The target is the DNA mismatch repair protein MutT.

Target sequence: MAPTKACAIVLRQRDNATELLVFRHPLAGIQIVKGKIERGESSQAAALRELWEEAGIRATRVTADLGTWASPYEAQVWALHVCEVTGELPDTWTHRTADDGGLDFEFFWHPLPNAPTAEWHPVFAAAWRLLVARSPGPTAPASPAASSR

Starting minibinder sequence: MKLVELYDPKNKNKKISFESKSGNKILEIINEKYRKIIQGAVFDLLDDDDDVESVYKDEDGYLKVLKKSKNYIKVEFNGEEFEIRIKEVEEQ

Every structure and binding effect described here is a computed prediction, not a measurement.

## Design 1: Q39M

The mutation Q39M, in helix 1 of the binder, was expected to enhance affinity over the starting design. The glutamine had hydrogen-bonded to the backbone of target A28, E119 and W120 while resting against A28 and H121. Methionine gave up those bonds but kept the packing, and binder Y56 gained a hydrogen bond to the backbone of target V123. A flexible, nonpolar side chain may suit this site because it costs less to take out of water than an amide. Q39M became the running best.

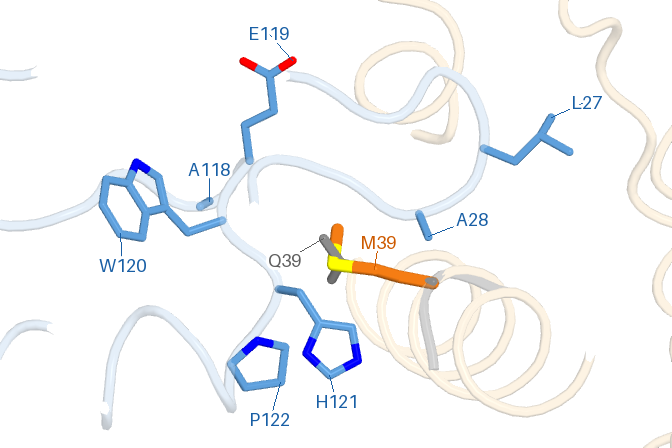
Q39M is shown near target A28, E119, W120 and H121, with the old side chain in gray, the new one in orange and target residues in blue. In every panel, a dashed line is a polar contact in that particular model; some don't hold up in repeat predictions, and the text doesn't count them.

## Design 2: M39Y/I73M

Adding M39Y/I73M made the binder far less likely to bind, by the model. No reliable pose emerged, so the new contacts could not be read. Binder M39 had lain against target A28 and H121, whereas binder I73, in strand 5, had no lasting contact with the target. A rigid ring fitting poorly at position 39 is a plausible cause, although I73M could also have disturbed the fold.

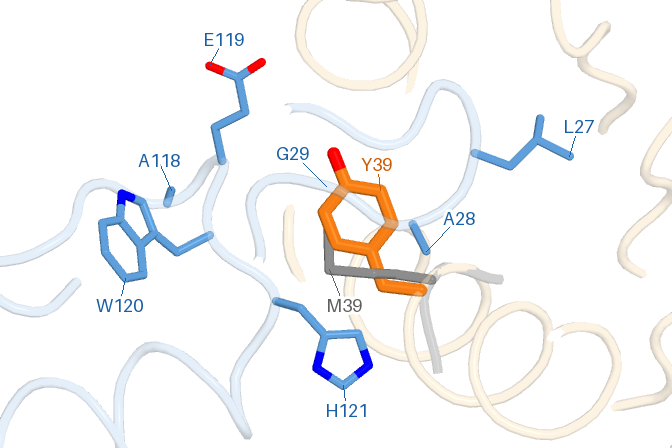
M39Y is shown with target residues including A28, G29, W120 and H121.

## Design 3: E28Q/F43E

E28Q/F43E was expected to reduce affinity sharply. Binder E28 sat in a loop without a steady partner, while F43, in helix 1, had nestled among target Q31, Y73, H121, V123 and F124. The pair removed one negative charge and introduced another beside a largely nonpolar patch. The model could not place this variant with confidence, leaving no contacts to show which change mattered.

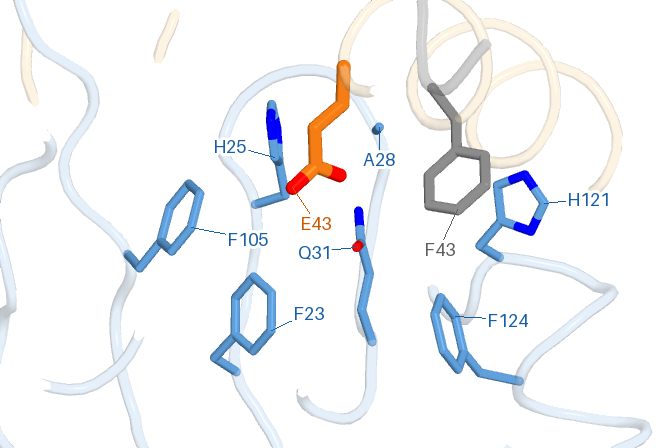
F43E is shown near target Q31, H121 and F124, with the variant laid onto the earlier design's pose.

## Design 4: S20V/M39W

With S20V/M39W, the model found binding much less likely than for the running best. Valine at binder loop position 20 kept the serine's contact with target L27 and added P26. Tryptophan kept the methionine's contacts with target A28 and H121 and added P122. Elsewhere, binder L46 reached target L27, but binder F18 lost it, and binder D44 let go of target Y73. The bulky indole may have shifted the helix at its neighbors' expense, though its effect was not separated from that of S20V.

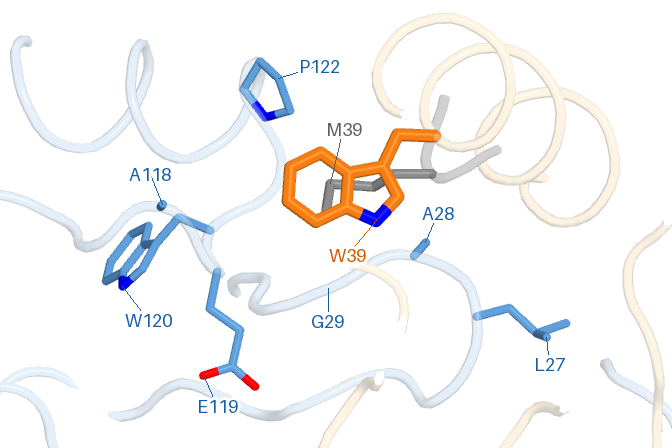
M39W is shown among target A28, E119, W120 and P122.

## Design 5: L27K/D50Y

A large drop in affinity was predicted for L27K/D50Y, both in binder loops. The lysine still lay against target E119, as the leucine had, but brought a positive charge close to target R24. Binder D50 had no stable contact, whereas the tyrosine touched target Y73 and Q76 and hydrogen-bonded to the latter. Hydrogen bonds from binder K2, D44 and Y56 to target D100, Y73 and V123, respectively, disappeared. Repulsion and these losses may have outweighed the new packing.

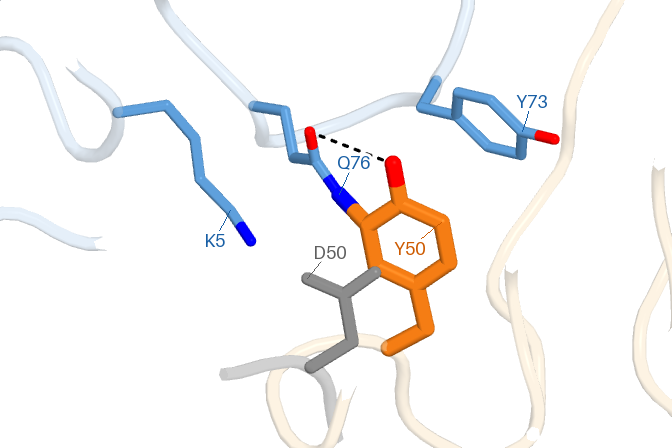
D50Y is shown with target K5, Y73 and Q76.

## Design 6: D47Y/D50Q

The loop mutations D47Y/D50Q left the design far less likely to bind, by the model. Binder D47 had formed salt bridges with target K5 and K34, which a neutral tyrosine cannot replace, while D50 had no regular partner. Removing negative charge near those lysines is a reasonable explanation, but the variant had no dependable pose to check it against. Q39M alone remained the running best.

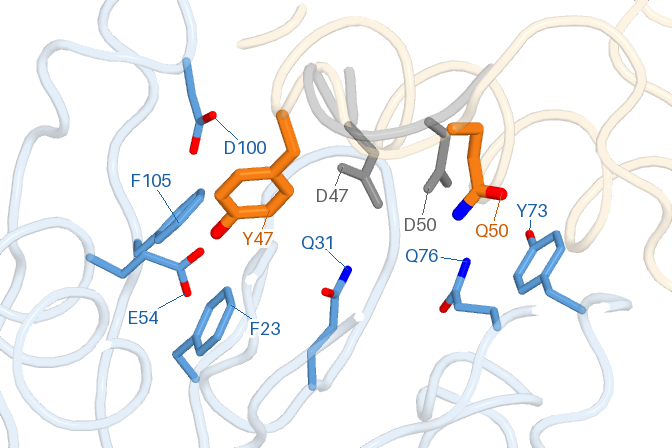
D47Y and D50Q are shown with target residues including Q31, Y73 and Q76.

## Design 7: G40L/D44L

G40L/D44L placed two leucines in helix 1 and was expected to enhance affinity. Binder G40 had only grazed target H121, but L40 packed against target P122 and made a backbone hydrogen bond to Y73. Binder L44 stayed against target Y73 without the aspartate's hydrogen bond.

Around them, binder M39 gained contact with target P122 and a backbone hydrogen bond to H121, and binder K57 settled against target E74. Binder F43 left target Q31, and binder Y56 lost its contact with target P122 and its hydrogen bond to V123. Leucine favors helices and can cover ring surfaces such as proline and tyrosine, so both effects may have helped, though neither mutation can be credited alone. Q39M/G40L/D44L became the running best.

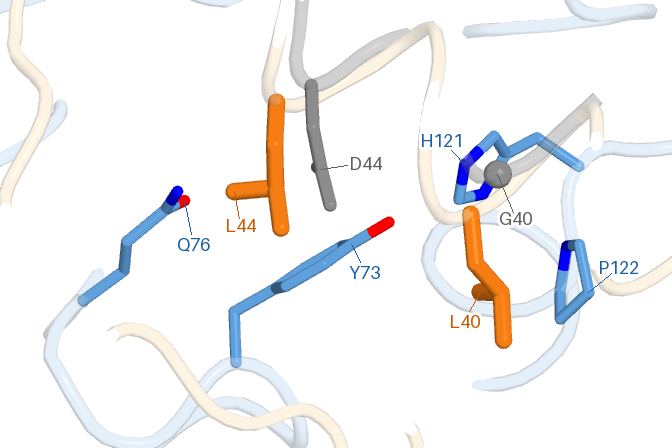
G40L and D44L are shown beside target Y73, Q76, H121 and P122.

## Design 8: L40F/D49S

Against the new running best, L40F/D49S was expected to reduce affinity greatly. Phenylalanine in helix 1 touched target H121 and P122 but lacked the leucine's backbone hydrogen bond to Y73. Serine in the loop merely brushed target K5, with which D49 had formed a salt bridge. Binder M39 gained contact with target E119, and binder K57 stopped packing against target E74. The lost charge pair, the larger ring or both could have been responsible.

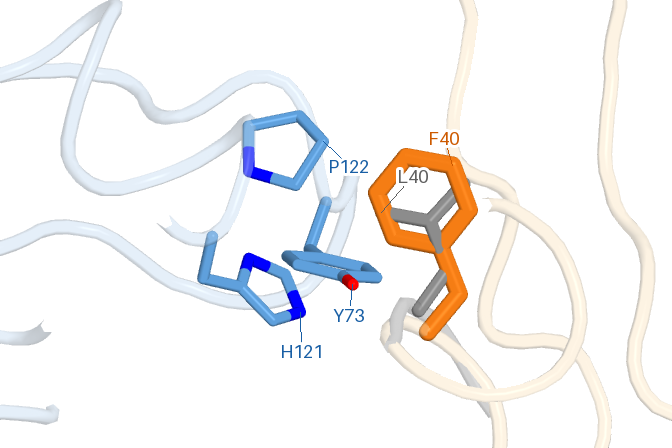
L40F is shown with target Y73, H121 and P122.

## Design 9: N24Y/K57I

By the model, N24Y/K57I was less likely to bind. Tyrosine at binder loop position 24 leaned on target R24, which the asparagine had hardly reached. In strand 3, binder K57 had provided a backbone hydrogen bond with target P72 and a salt bridge with E74. Isoleucine lost both and packed against target P72, P122 and V123. The backbone pairing with target E74 also moved from binder V55 to S54, suggesting that the strand had slipped into a less favorable alignment.

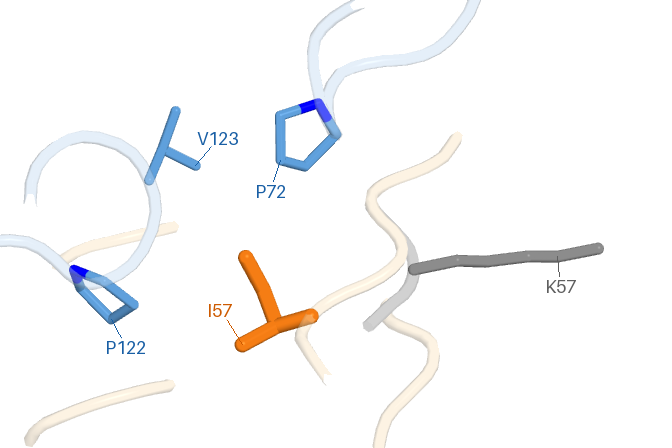
K57I is shown near target P72, P122 and V123, with the old binder laid onto the new pose.

## Design 10: F43E

On its own, F43E left predicted affinity about the same. The helix 1 phenylalanine had contacted target K34, Y73, H121, V123 and F124. Glutamate stayed against H121, formed a salt bridge with K34 and hydrogen-bonded to Y73, while binder L40 traded its hydrogen bond to target Y73 for packing. The polar interactions apparently compensated for the lost ring. The steep decline in design 3 may therefore have involved E28Q or the absence of the two leucines. F43E was not carried forward.

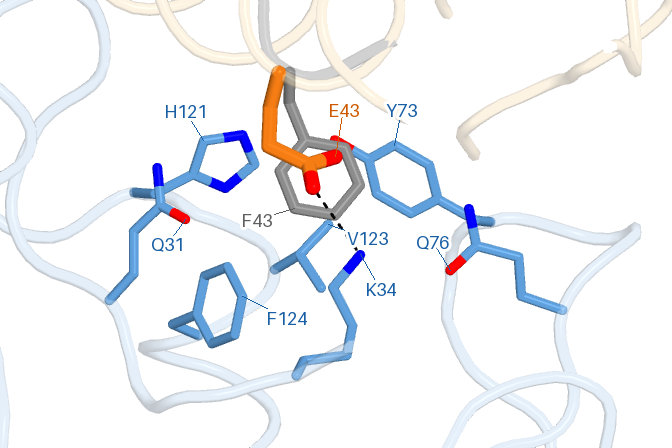
F43E is shown among target K34, Y73, H121, V123 and F124.

## Design 11: D49V/E88Y

Lower affinity was expected from D49V/E88Y. Valine replaced the binder loop's D49 salt bridge to target K5 with only glancing contacts to K5 and Q76. In strand 6, binder E88 had skimmed target G101, and tyrosine found no steady partner. Binder K2 also lost its hydrogen bond to target D100, binder F18 left target L27, and binder L27 left target A118. As in design 8, the result was consistent with a useful charge at position 49, without isolating it.

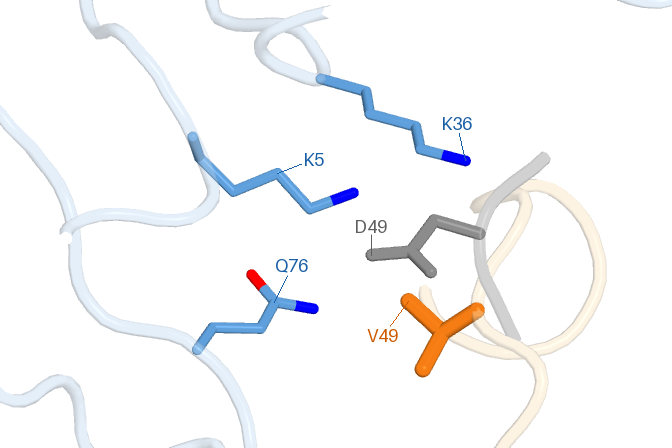
D49V is shown with target K5, K36 and Q76.

## Design 12: S20L/I26S

The binder loop mutations S20L/I26S made binding less likely, by the model. Leucine touched target P26 and L27, just as S20 had, while serine lost the faint contacts of I26 with target L27, G29 and E119. The same contacts of binder K2, F18 and L27 disappeared as in design 11. The local changes explain little, although I26 may have helped hold its loop in shape.

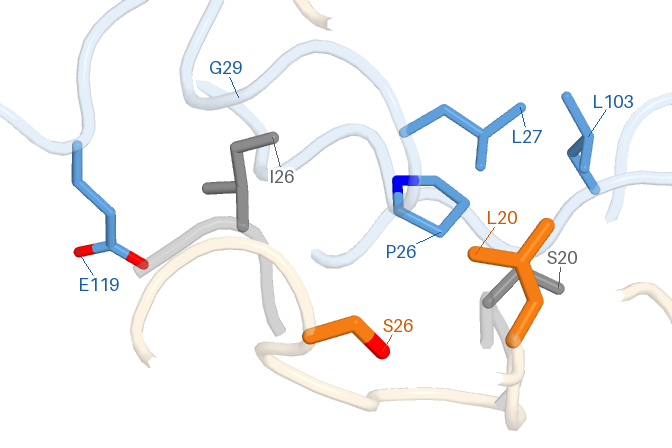
S20L and I26S are shown near target P26, L27, G29 and E119.

## Design 13: M39W/K57L

M39W/K57L was expected to reduce affinity by a wide margin. Tryptophan retained the methionine's contacts and spread onto target G29, E119 and W120. Leucine in strand 3 touched target P72 but lost the lysine's backbone bond to it and the salt bridge with E74. Binder F43, D49 and V52 gained contacts with target Q31, Q76 and Y73, respectively, while binder L27, L40 and F43 lost target A118, P122 and V123. Crowding by the indole and a loosened strand are both plausible causes, and the broader contact at position 39 did not rescue the design.

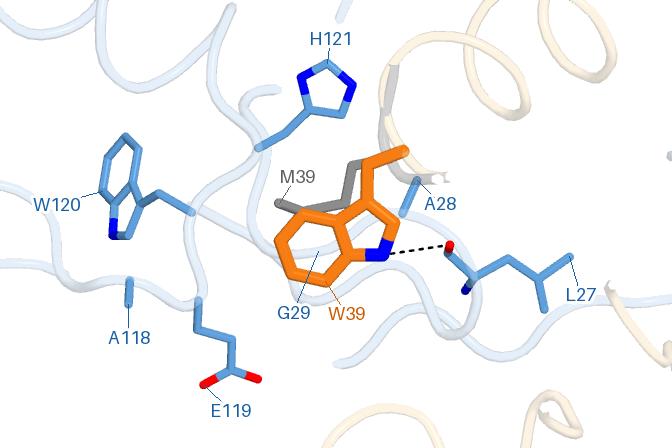
M39W is shown with target A28, G29, E119, W120 and H121.

## Design 14: S22N

S22N was about as likely to bind as the running best, by the model. Neither serine nor asparagine at this binder loop position made lasting contact with the target, so exchanging these small polar residues probably had little to disturb. The mutation was not kept.

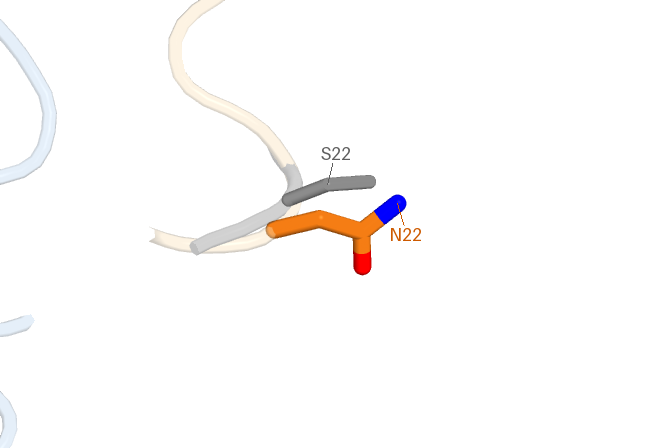
S22N is shown with no target residue close enough to be drawn.

## Design 15: N24D

No appreciable change in affinity was predicted for N24D. The binder loop's asparagine had lightly touched target R24, and aspartate lay at the fringe of both R24 and E119. No salt bridge formed, and any attraction to the arginine may have been offset by the glutamate. The running best stayed as it was.

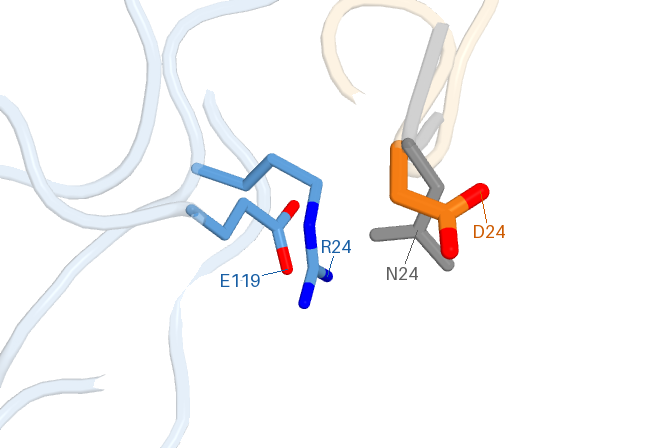
N24D is shown with target R24 and E119.

## Design 16: V55T

V55T, in strand 3, was expected to leave affinity essentially unchanged. Threonine kept the valine's packing and backbone hydrogen bond with target E74, although binder K57 no longer packed against that residue. The two side chains share a branched shape, which probably preserved the strand pairing. Valine was retained.

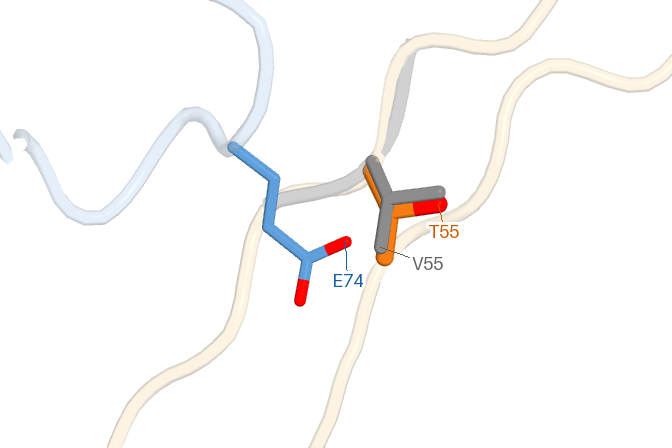
V55T is shown beside target E74.

## Design 17: L27N/I86M

The model rated L27N/I86M about equally likely to bind. Asparagine in the binder loop kept the leucine's contact with target E119 but not A118, and position 86 in strand 6 only grazed target L27 before and after. Binder I26 gained a backbone hydrogen bond with target P26 and packing against target L27, while binder K2 lost its bond to target D100. These changes may have balanced out, and the pair was not adopted.

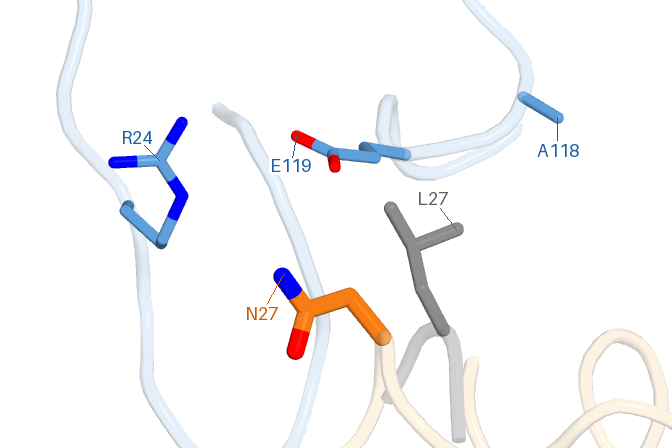
L27N is shown near target R24, A118 and E119.

## The overall best design

The best design was Q39M/G40L/D44L, from design 7. By the model, it was far more likely to bind than the starting design, and its interface was predicted with confidence.

Final sequence: MKLVELYDPKNKNKKISFESKSGNKILEIINEKYRKIIMLAVFLLLDDDDDVESVYKDEDGYLKVLKKSKNYIKVEFNGEEFEIRIKEVEEQ

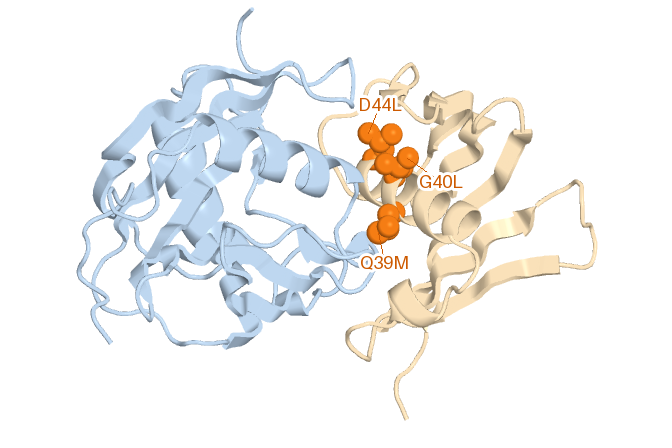
The whole final complex is shown with the target in pale blue, the binder in pale orange and the Q39M, G40L and D44L side chains as orange spheres.

## What the predictions favor

The predictions favored a nonpolar face on binder helix 1, with M39 against target A28, H121 and P122, and the leucines at 40 and 44 against target P122 and Y73. Binder position 43 accepted either phenylalanine for packing or, with those leucines present, glutamate paired with target K34. Binder K2, V4, F18, S20 and V42 gathered around target L27, although only position 20 among them was varied.

Beside the helix, the favored designs kept aspartates at binder 47, facing target K5 and K34, and at 49, facing K5. They also kept strand 3 paired with the target backbone, using valine or threonine at binder 55 and lysine at 57, whose charge met target E74. Between them, binder Y56 covered target P72, Y73 and V123. Modest polar changes at binder 22, 24 and 27 made little predicted difference.

The predictions argued against aromatic residues at binder 39 or 40, removing the charges at 47, 49 or 57, and placing a lysine at binder 27 near target R24. Each of these came with a second mutation, so the cautions are inferences. Extra packing repeatedly failed to raise predicted affinity in designs that also lost a salt bridge or the original strand pairing.